How does a small protein grip a surface where greasy patches lie scattered among charged side chains? It must cover the hydrocarbon while offering partners to the polar groups it takes away from water. That is the problem posed by this largely helical site on the bacterial RNA polymerase subunit sigma-70.

The target sequence is: MVRKELEQEFLNQLTSNEDMVHKICNIYASSYEEKQDLKQEIIYQLWRSYPSFRGESKFQTWMYRVALNTALYFNRNKPLLTTDLRNIQIEEDNSLKELKEELQKLYRAIRTLNQIDRAIIFLYLERHGYEEIGNIVGITAKNVGVRIVRIKDKLKQLILNQD

We start from a two-helix minibinder of 64 residues: MKISELEFLRALVEYYEMKNAGDDSEELKEKKKKIVDYFDEREAEKIKKNIKKDLEEFKKILKD

Co-folded model of the target and the binder:
Amino acid sequence: MVRKELEQEFLNQLTSNEDMVHKICNIYASSYEEKQDLKQEIIYQLWRSYPSFRGESKFQTWMYRVALNTALYFNRNKPLLTTDLRNIQIEEDNSLKELKEELQKLYRAIRTLNQIDRAIIFLYLERHGYEEIGNIVGITAKNVGVRIVRIKDKLKQLILNQD
Amino acid sequence: MKISELEFLRALVEYYEMKNAGDDSEELKEKKKKIVDYFDEREAEKIKKNIKKDLEEFKKILKD
Repeated sequence: MVRKELEQEFLNQLTSNEDMVHKICNIYASSYEEKQDLKQEIIYQLWRSYPSFRGESKFQTWMYRVALNTALYFNRNKPLLTTDLRNIQIEEDNSLKELKEELQKLYRAIRTLNQIDRAIIFLYLERHGYEEIGNIVGITAKNVGVRIVRIKDKLKQLILNQD
Repeated sequence: MKISELEFLRALVEYYEMKNAGDDSEELKEKKKKIVDYFDEREAEKIKKNIKKDLEEFKKILKD
């Protein structure tokens, strides 16, 4: 397969799954700069691995594993949290601003979870079953179910107890 | 609008190749800016499109 055809095939798959990458970045990074850097790293690692992946497993399962492993590594090497004000949008629509703030409250709550529990709740929100989640994160489906109940309870407490 | 998806992917690959080779030139900074601009254009559009959907999904899951 010529390089341009491989690149286009990858981009078609990436575009079909961009929401997944966006959500992982919100879960594993907090500042605009961190999210941008993580997104770059995820896409690069997916591209590097794409030729060896082709043809055998489901693209989404492979993509989740690469993206989540990249995010876990990215967090371990992350510098001190920065508040980068360069990315603040001036004069946004007020209704959109309120929705953004509400969504960021949810992401902040998820970011209080340990790294594996973040992956579990993310995959659950993506509508994956317990067995599939367990295969991706490396635990039993029964353990996934127990953790999801605990995670949902913790997130409800954090969100209800926030300002 | 500014660059295609293909141009973006190639710029991303070149950026990491240069960075991994220890490049610290103005060209590396220009490639980074291209990548940043591409993300900014795409991110703004996607946030508007998906934010209500994401909130509804979160709320539904937490109500179970």

Every structure and outcome here is computed, and nothing is measured at the bench. Each mutant is made from the best design so far, the baseline, and judged against it.

Binder K32, on the second helix, makes a salt bridge to target D37 and a hydrogen bond to target Q40. How does K32H compare with the baseline in predicted affinity? It matches closely, so the baseline stays. Histidine keeps the hydrogen bond and gives up the salt bridge, which suggests that this charge pair is dispensable.

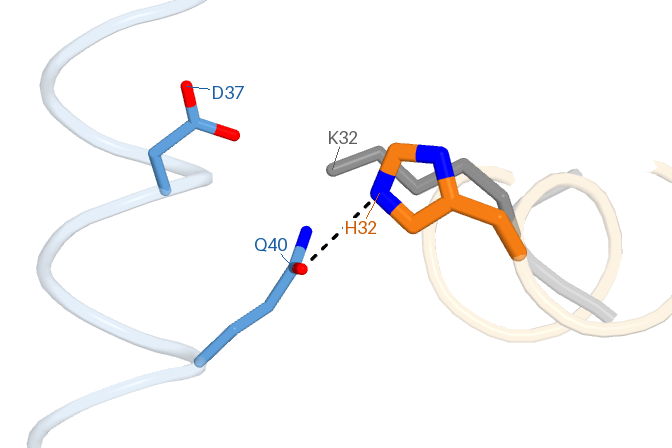
K32H beside target D37 and Q40, with the old side chain gray, the new one orange and target residues blue. The close-ups each come from a single predicted structure, whose polar contacts are dashed; some don't hold up in repeat predictions, and the text doesn't count them.

Further along that helix, K48 grazes target L96, while L62 rests on target L155 and K156. Up, down or flat: predicted binding after K48R with L62W? Down. Arginine remains peripheral, tryptophan lies against target K156 and I159, and binder K59 loses its salt bridge to target E102. The bulky ring may fit poorly where leucine sat, though neither substitution is tested alone.

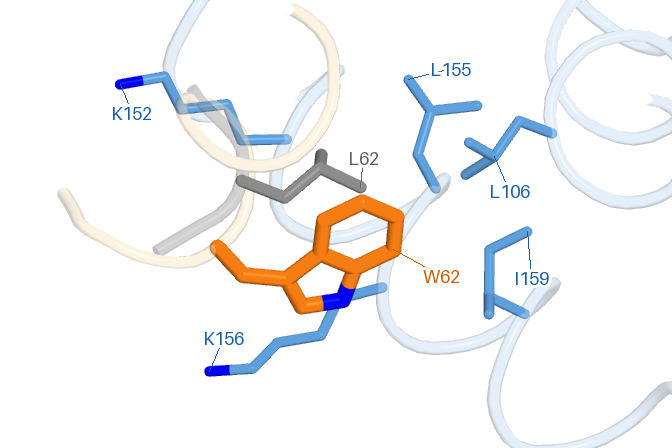
L62W near target L155, K156 and I159.

On the binder's first helix, R10 pairs with target E7, much as binder K32 pairs with target D37. Does R10H with K32I help or hurt predicted binding? It hurts badly. Histidine hydrogen-bonds to E7 and isoleucine touches target Q40, but both salt bridges disappear. Since losing the bridge at 32 is tolerated in K32H, suspicion leans toward position 10.

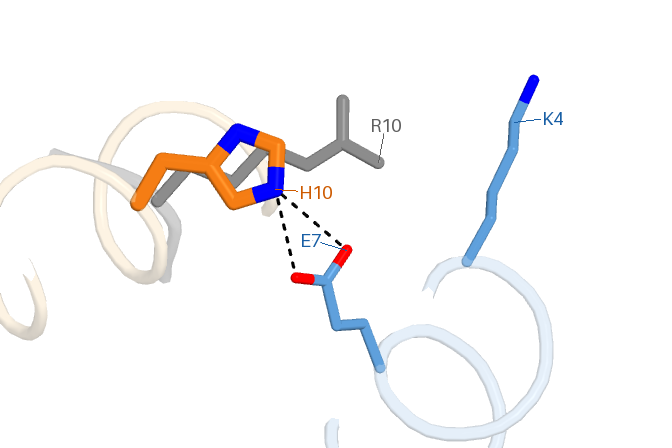
R10H near target K4 and E7.

In the second helix, binder F39 lies against target Q36, K39, Q40 and I43, and binder I61 against target Y124 and L125. How does F39Y with I61V compare in predicted affinity? It comes out about level and is set aside. Tyrosine hydrogen-bonds to target E18 and valine keeps both neighbours, but binder E57 loses its salt bridge to target K23. Gains and losses may cancel.

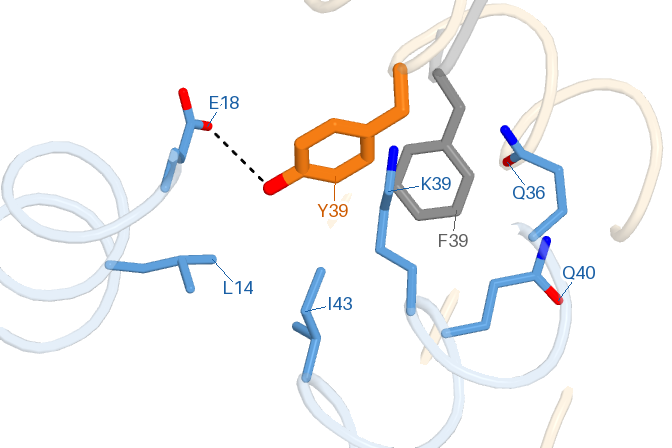
F39Y among target E18, Q36, K39, Q40 and I43.

Binder D54 pairs with target K23 and touches target L103, while the binder's terminal D64 only brushes target K152 and K156. Does modelled binding go up, go down or stay flat after D54M with D64W? It stays flat. Methionine lies along K23 and L103, and tryptophan covers target L155, K156 and I159. The added packing perhaps just offsets the salt bridges lost at binder positions 43, 54 and 57.

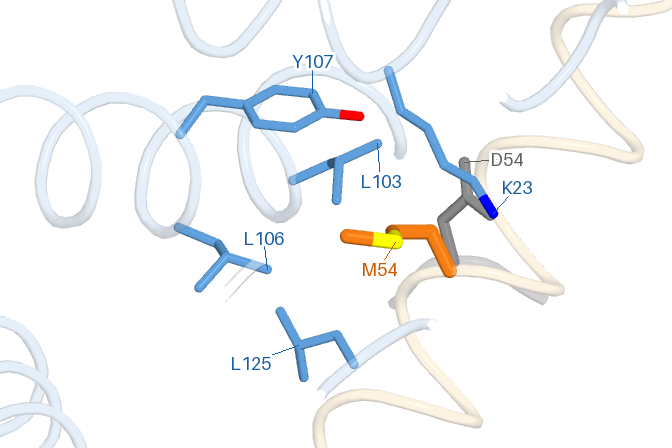
D54M near target K23 and L103.

Return to binder R10 and its salt bridge with target E7. Is R10P predicted to help or hurt? It hurts. Proline hardly reaches E7, and binder E5 and L6 come away from target L11. Proline lacks both the charge and the backbone hydrogen that a helix needs, so it probably unsettles its neighbours too.

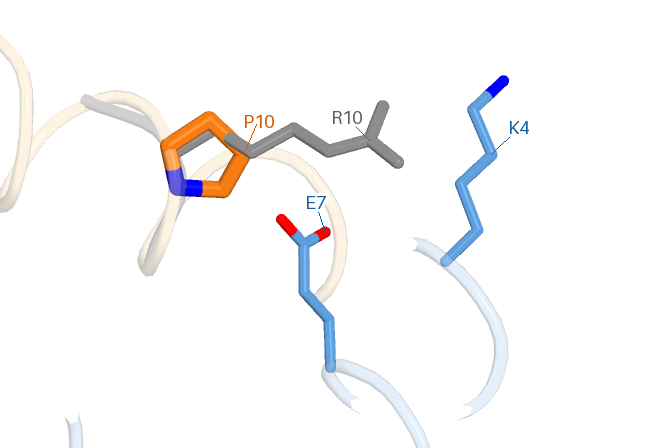
R10P beside target K4 and E7.

Binder L9 nestles among target E7, F10, L11 and W47, and I35, on the binder's other helix, meets target Q40. How does L9N with I35P compare with the baseline in expected affinity? It falls far short. No reliable bound arrangement emerges, so there are no new contacts to read. A polar amide in a greasy patch and a proline within a helix are both plausible causes.

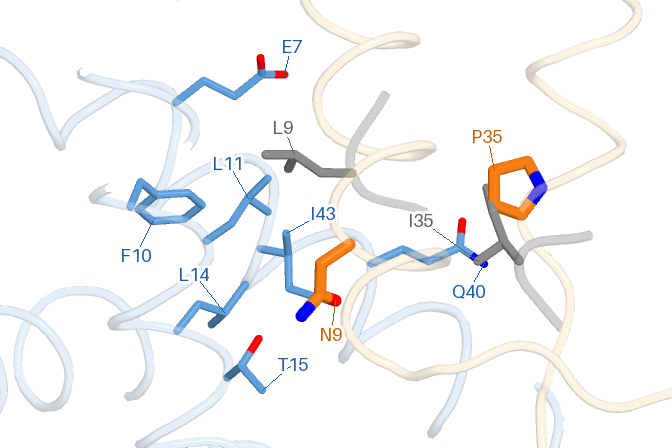
L9N and I35P with target F10, L11, Q40 and I43.

On the second helix, binder V36 touches target Q36, and binder K63 skims target K156. Up, down or flat: predicted binding after V36N with K63L? Up, and both substitutions enter the baseline. Asparagine adds a hydrogen bond with Q36 involving the backbone, while leucine finds no consistent partner. Binder R42 and E43 also settle against target E18 and H22, respectively. An amide plausibly suits these polar surroundings, but the credit belongs to the pair.

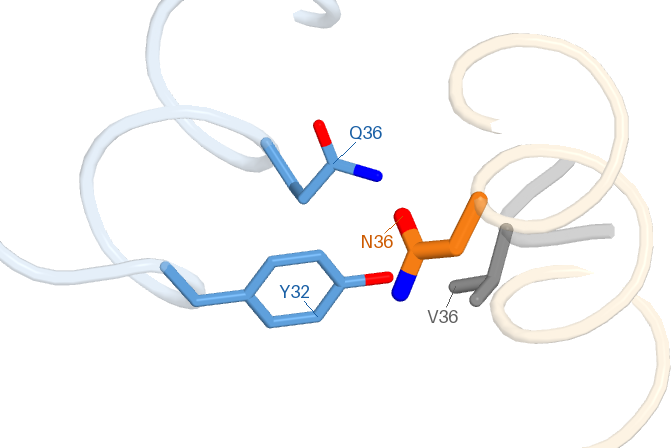
V36N beside target Y32 and Q36.

In this new baseline, binder R10 still pairs with target E7, and binder L62 leans on target L155. Does R10F with L62A help or hurt computed binding? It hurts. Phenylalanine touches E7 without answering its charge, and alanine no longer reaches L155. Either loss could account for the decline.

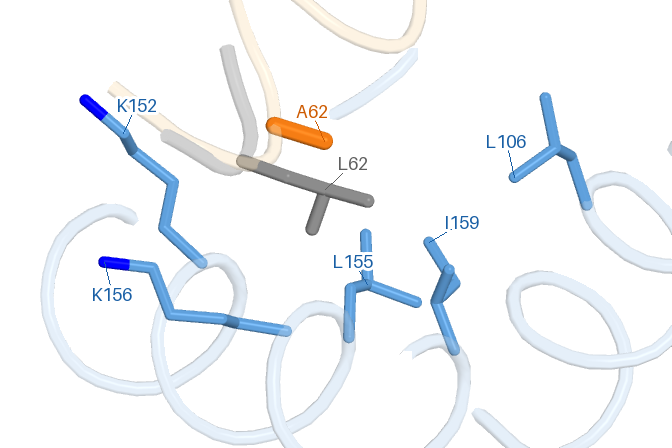
L62A near target K152, L155 and K156.

Midway along the second helix, binder R42 forms a salt bridge with target E18. How does the predicted affinity of R42Q compare? It falls short of the baseline. Glutamine scarcely meets E18, and binder E43 slips off target H22. Polarity alone seems a poor replacement for arginine's reach and charge.

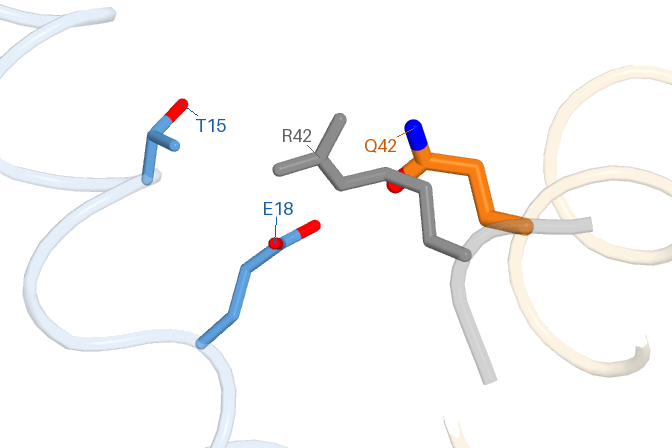
R42Q near target T15 and E18.

Binder F39 spans target Q36, K39, Q40 and I43, while binder L55 sits among target L99, E102, L103 and L106. Is predicted binding up, down or flat after F39H with L55V? Down. Histidine turns to hydrogen-bond with target Y32 and Q36, leaving I43, and valine loses L99 and L106. The new bonds may not repay the lost packing, though we cannot divide the blame.

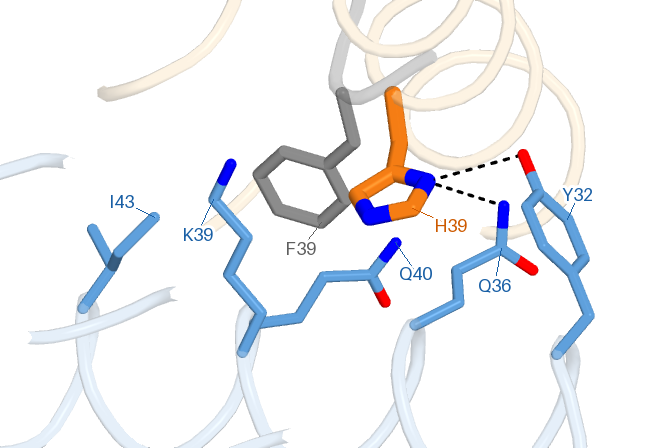
F39H among target Y32, Q36, K39 and I43.

On the first helix, binder Y16 hydrogen-bonds to target Q40 and E41 and lies against target Y44; on the second, N36 bonds to target Q36. Does Y16K with N36S help or hurt predicted binding? Neither, and the baseline stands. Lysine keeps Y44 and forms a salt bridge with E41, while serine makes only glancing contact. The new charge pair may compensate for the missing hydrogen bonds.

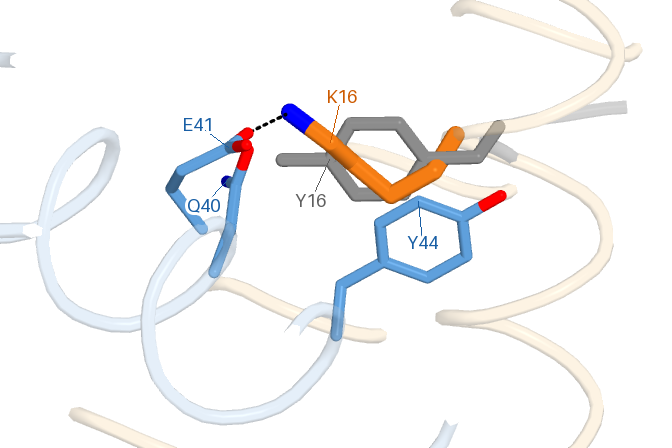
Y16K beside target Q40, E41 and Y44.

Binder L12, on the first helix, fits against target Q40, I43 and Y44. How does L12W compare with the baseline in modelled affinity? It falls far below. Tryptophan reaches target W47, but binder E5, L6 and F8 lose contacts with target T15, E7 and I43, respectively. The large ring probably levers the helix out of position.

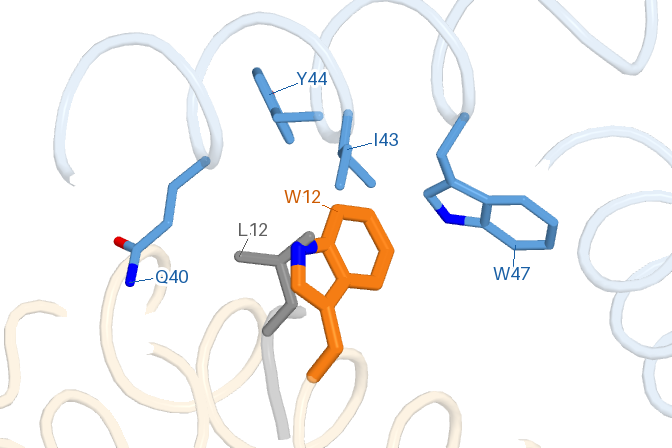
L12W among target Q40, I43, Y44 and W47.

Consider binder F39 again, its ring against target Q36, K39, Q40 and I43. Up, down or flat: predicted binding after F39L alone? Up, and it joins the baseline. Leucine touches only target K39, but hydrogen bonds rearrange: binder N36 takes over from binder Y16 and K32 at target Q40, and binder E43 gains target N26. A smaller, nonaromatic side chain may let its neighbours seat better; its own contacts do not explain the gain.

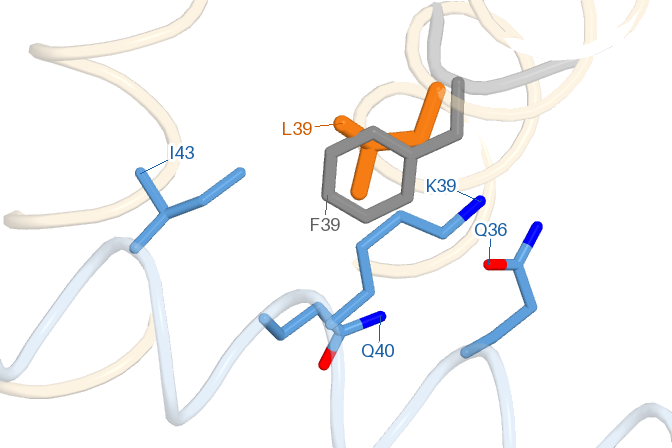
F39L among target Q36, K39, Q40 and I43.

Binder L55 now rests on target L99, E102 and L103. Does L55I help or hurt expected binding? Neither, so leucine stays. Isoleucine keeps the same partners, and binder F58 picks up target Y107 and I110. This patch apparently accepts either shape of an equally large hydrophobic side chain.

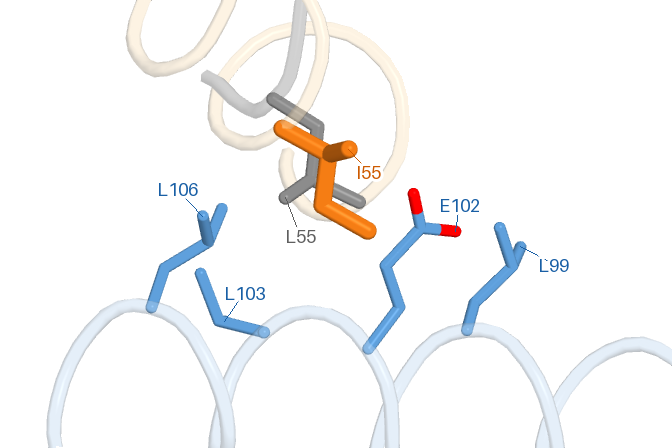
L55I near target L99, E102, L103 and L106.

Binder R42 both lies against target E18 and pairs with its charge. How does R42L compare in predicted affinity? It trails the baseline. Leucine preserves the touch but cannot form the salt bridge, and binder E43 loses its hydrogen bond to target N26. Taken with the glutamine mutant, this points to positive charge as the useful property.

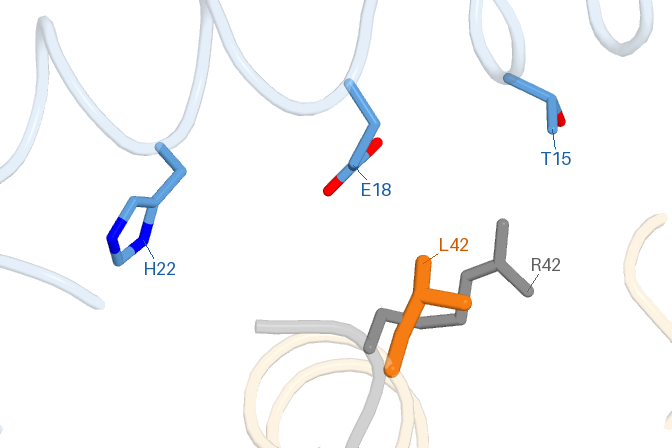
R42L near target T15, E18 and H22.

Near the start of the first helix, binder E5 rests on target L11. Is computed binding up, down or flat after E5D? Flat, and glutamate is kept. Aspartate carries the same charge and still meets L11, so the extra length seems unimportant.

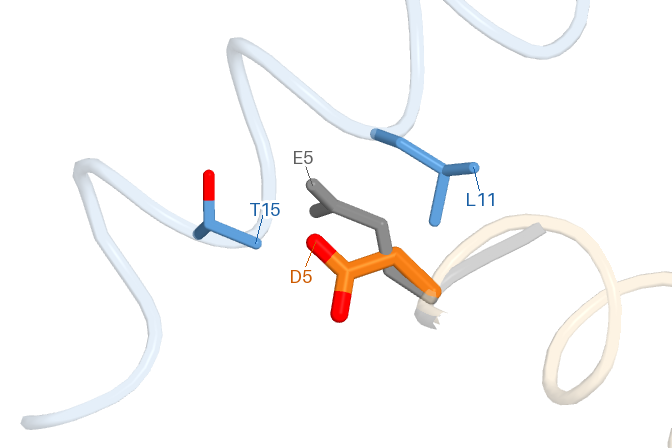
E5D beside target L11 and T15.

Toward the end of the second helix, binder K59 makes a salt bridge with target E102. Does K59R help or hurt predicted binding? Neither, and lysine remains. Arginine preserves the bridge, although binder L62 loses touch with target L155. Either positive side chain appears to serve.

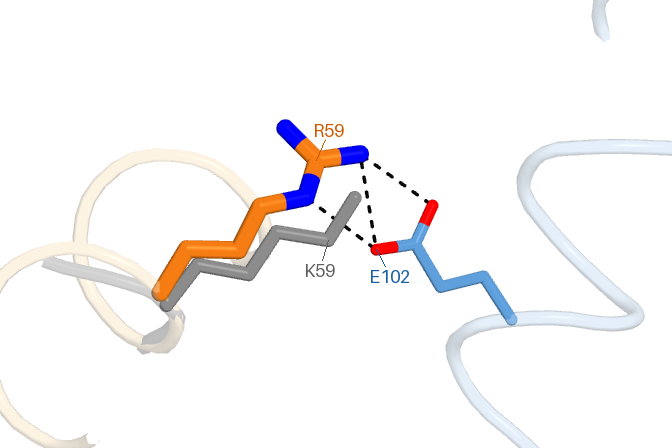
K59R beside target E102.

The best design overall carries V36N, F39L and K63L. Its interface is modelled with confidence, and it is predicted to bind far better than the starting design: MKISELEFLRALVEYYEMKNAGDDSEELKEKKKKINDYLDEREAEKIKKNIKKDLEEFKKILLD

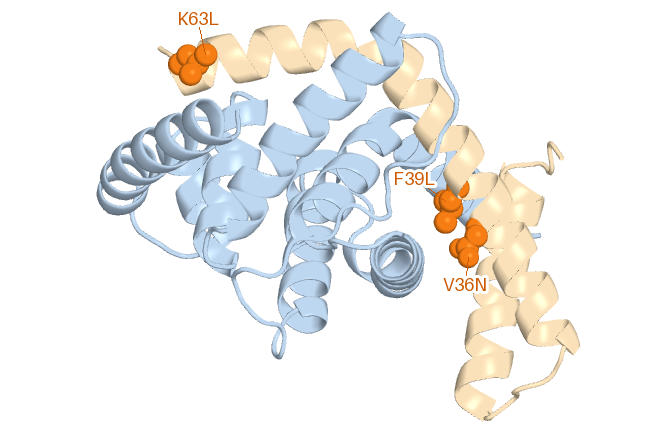
The whole final complex, with the target pale blue, the binder pale orange and the side chains from V36N, F39L and K63L as orange spheres.

So what does this target want? On the binder's first helix, the predictions favor medium-sized hydrophobic side chains, with L9 and L12 covering the patch formed by target F10, L11, I43, Y44 and W47. They favor similar packing at the far end of the second helix: leucine or isoleucine at 55 against target L99 and L103, and leucine at 62 near target L155. The evidence for 9 and 62 comes only from double mutants.

Between those patches, the predictions prefer leucine to phenylalanine at binder position 39, and asparagine at 36 in company with leucine at 63. They also favor keeping binder R10 opposite target E7 and, more clearly, binder R42 opposite target E18. Binder positions 5, 32 and 59 tolerate the modest changes tried singly there. What the predictions discourage is removing either arginine, putting proline into the helices, or crowding position 12 with tryptophan.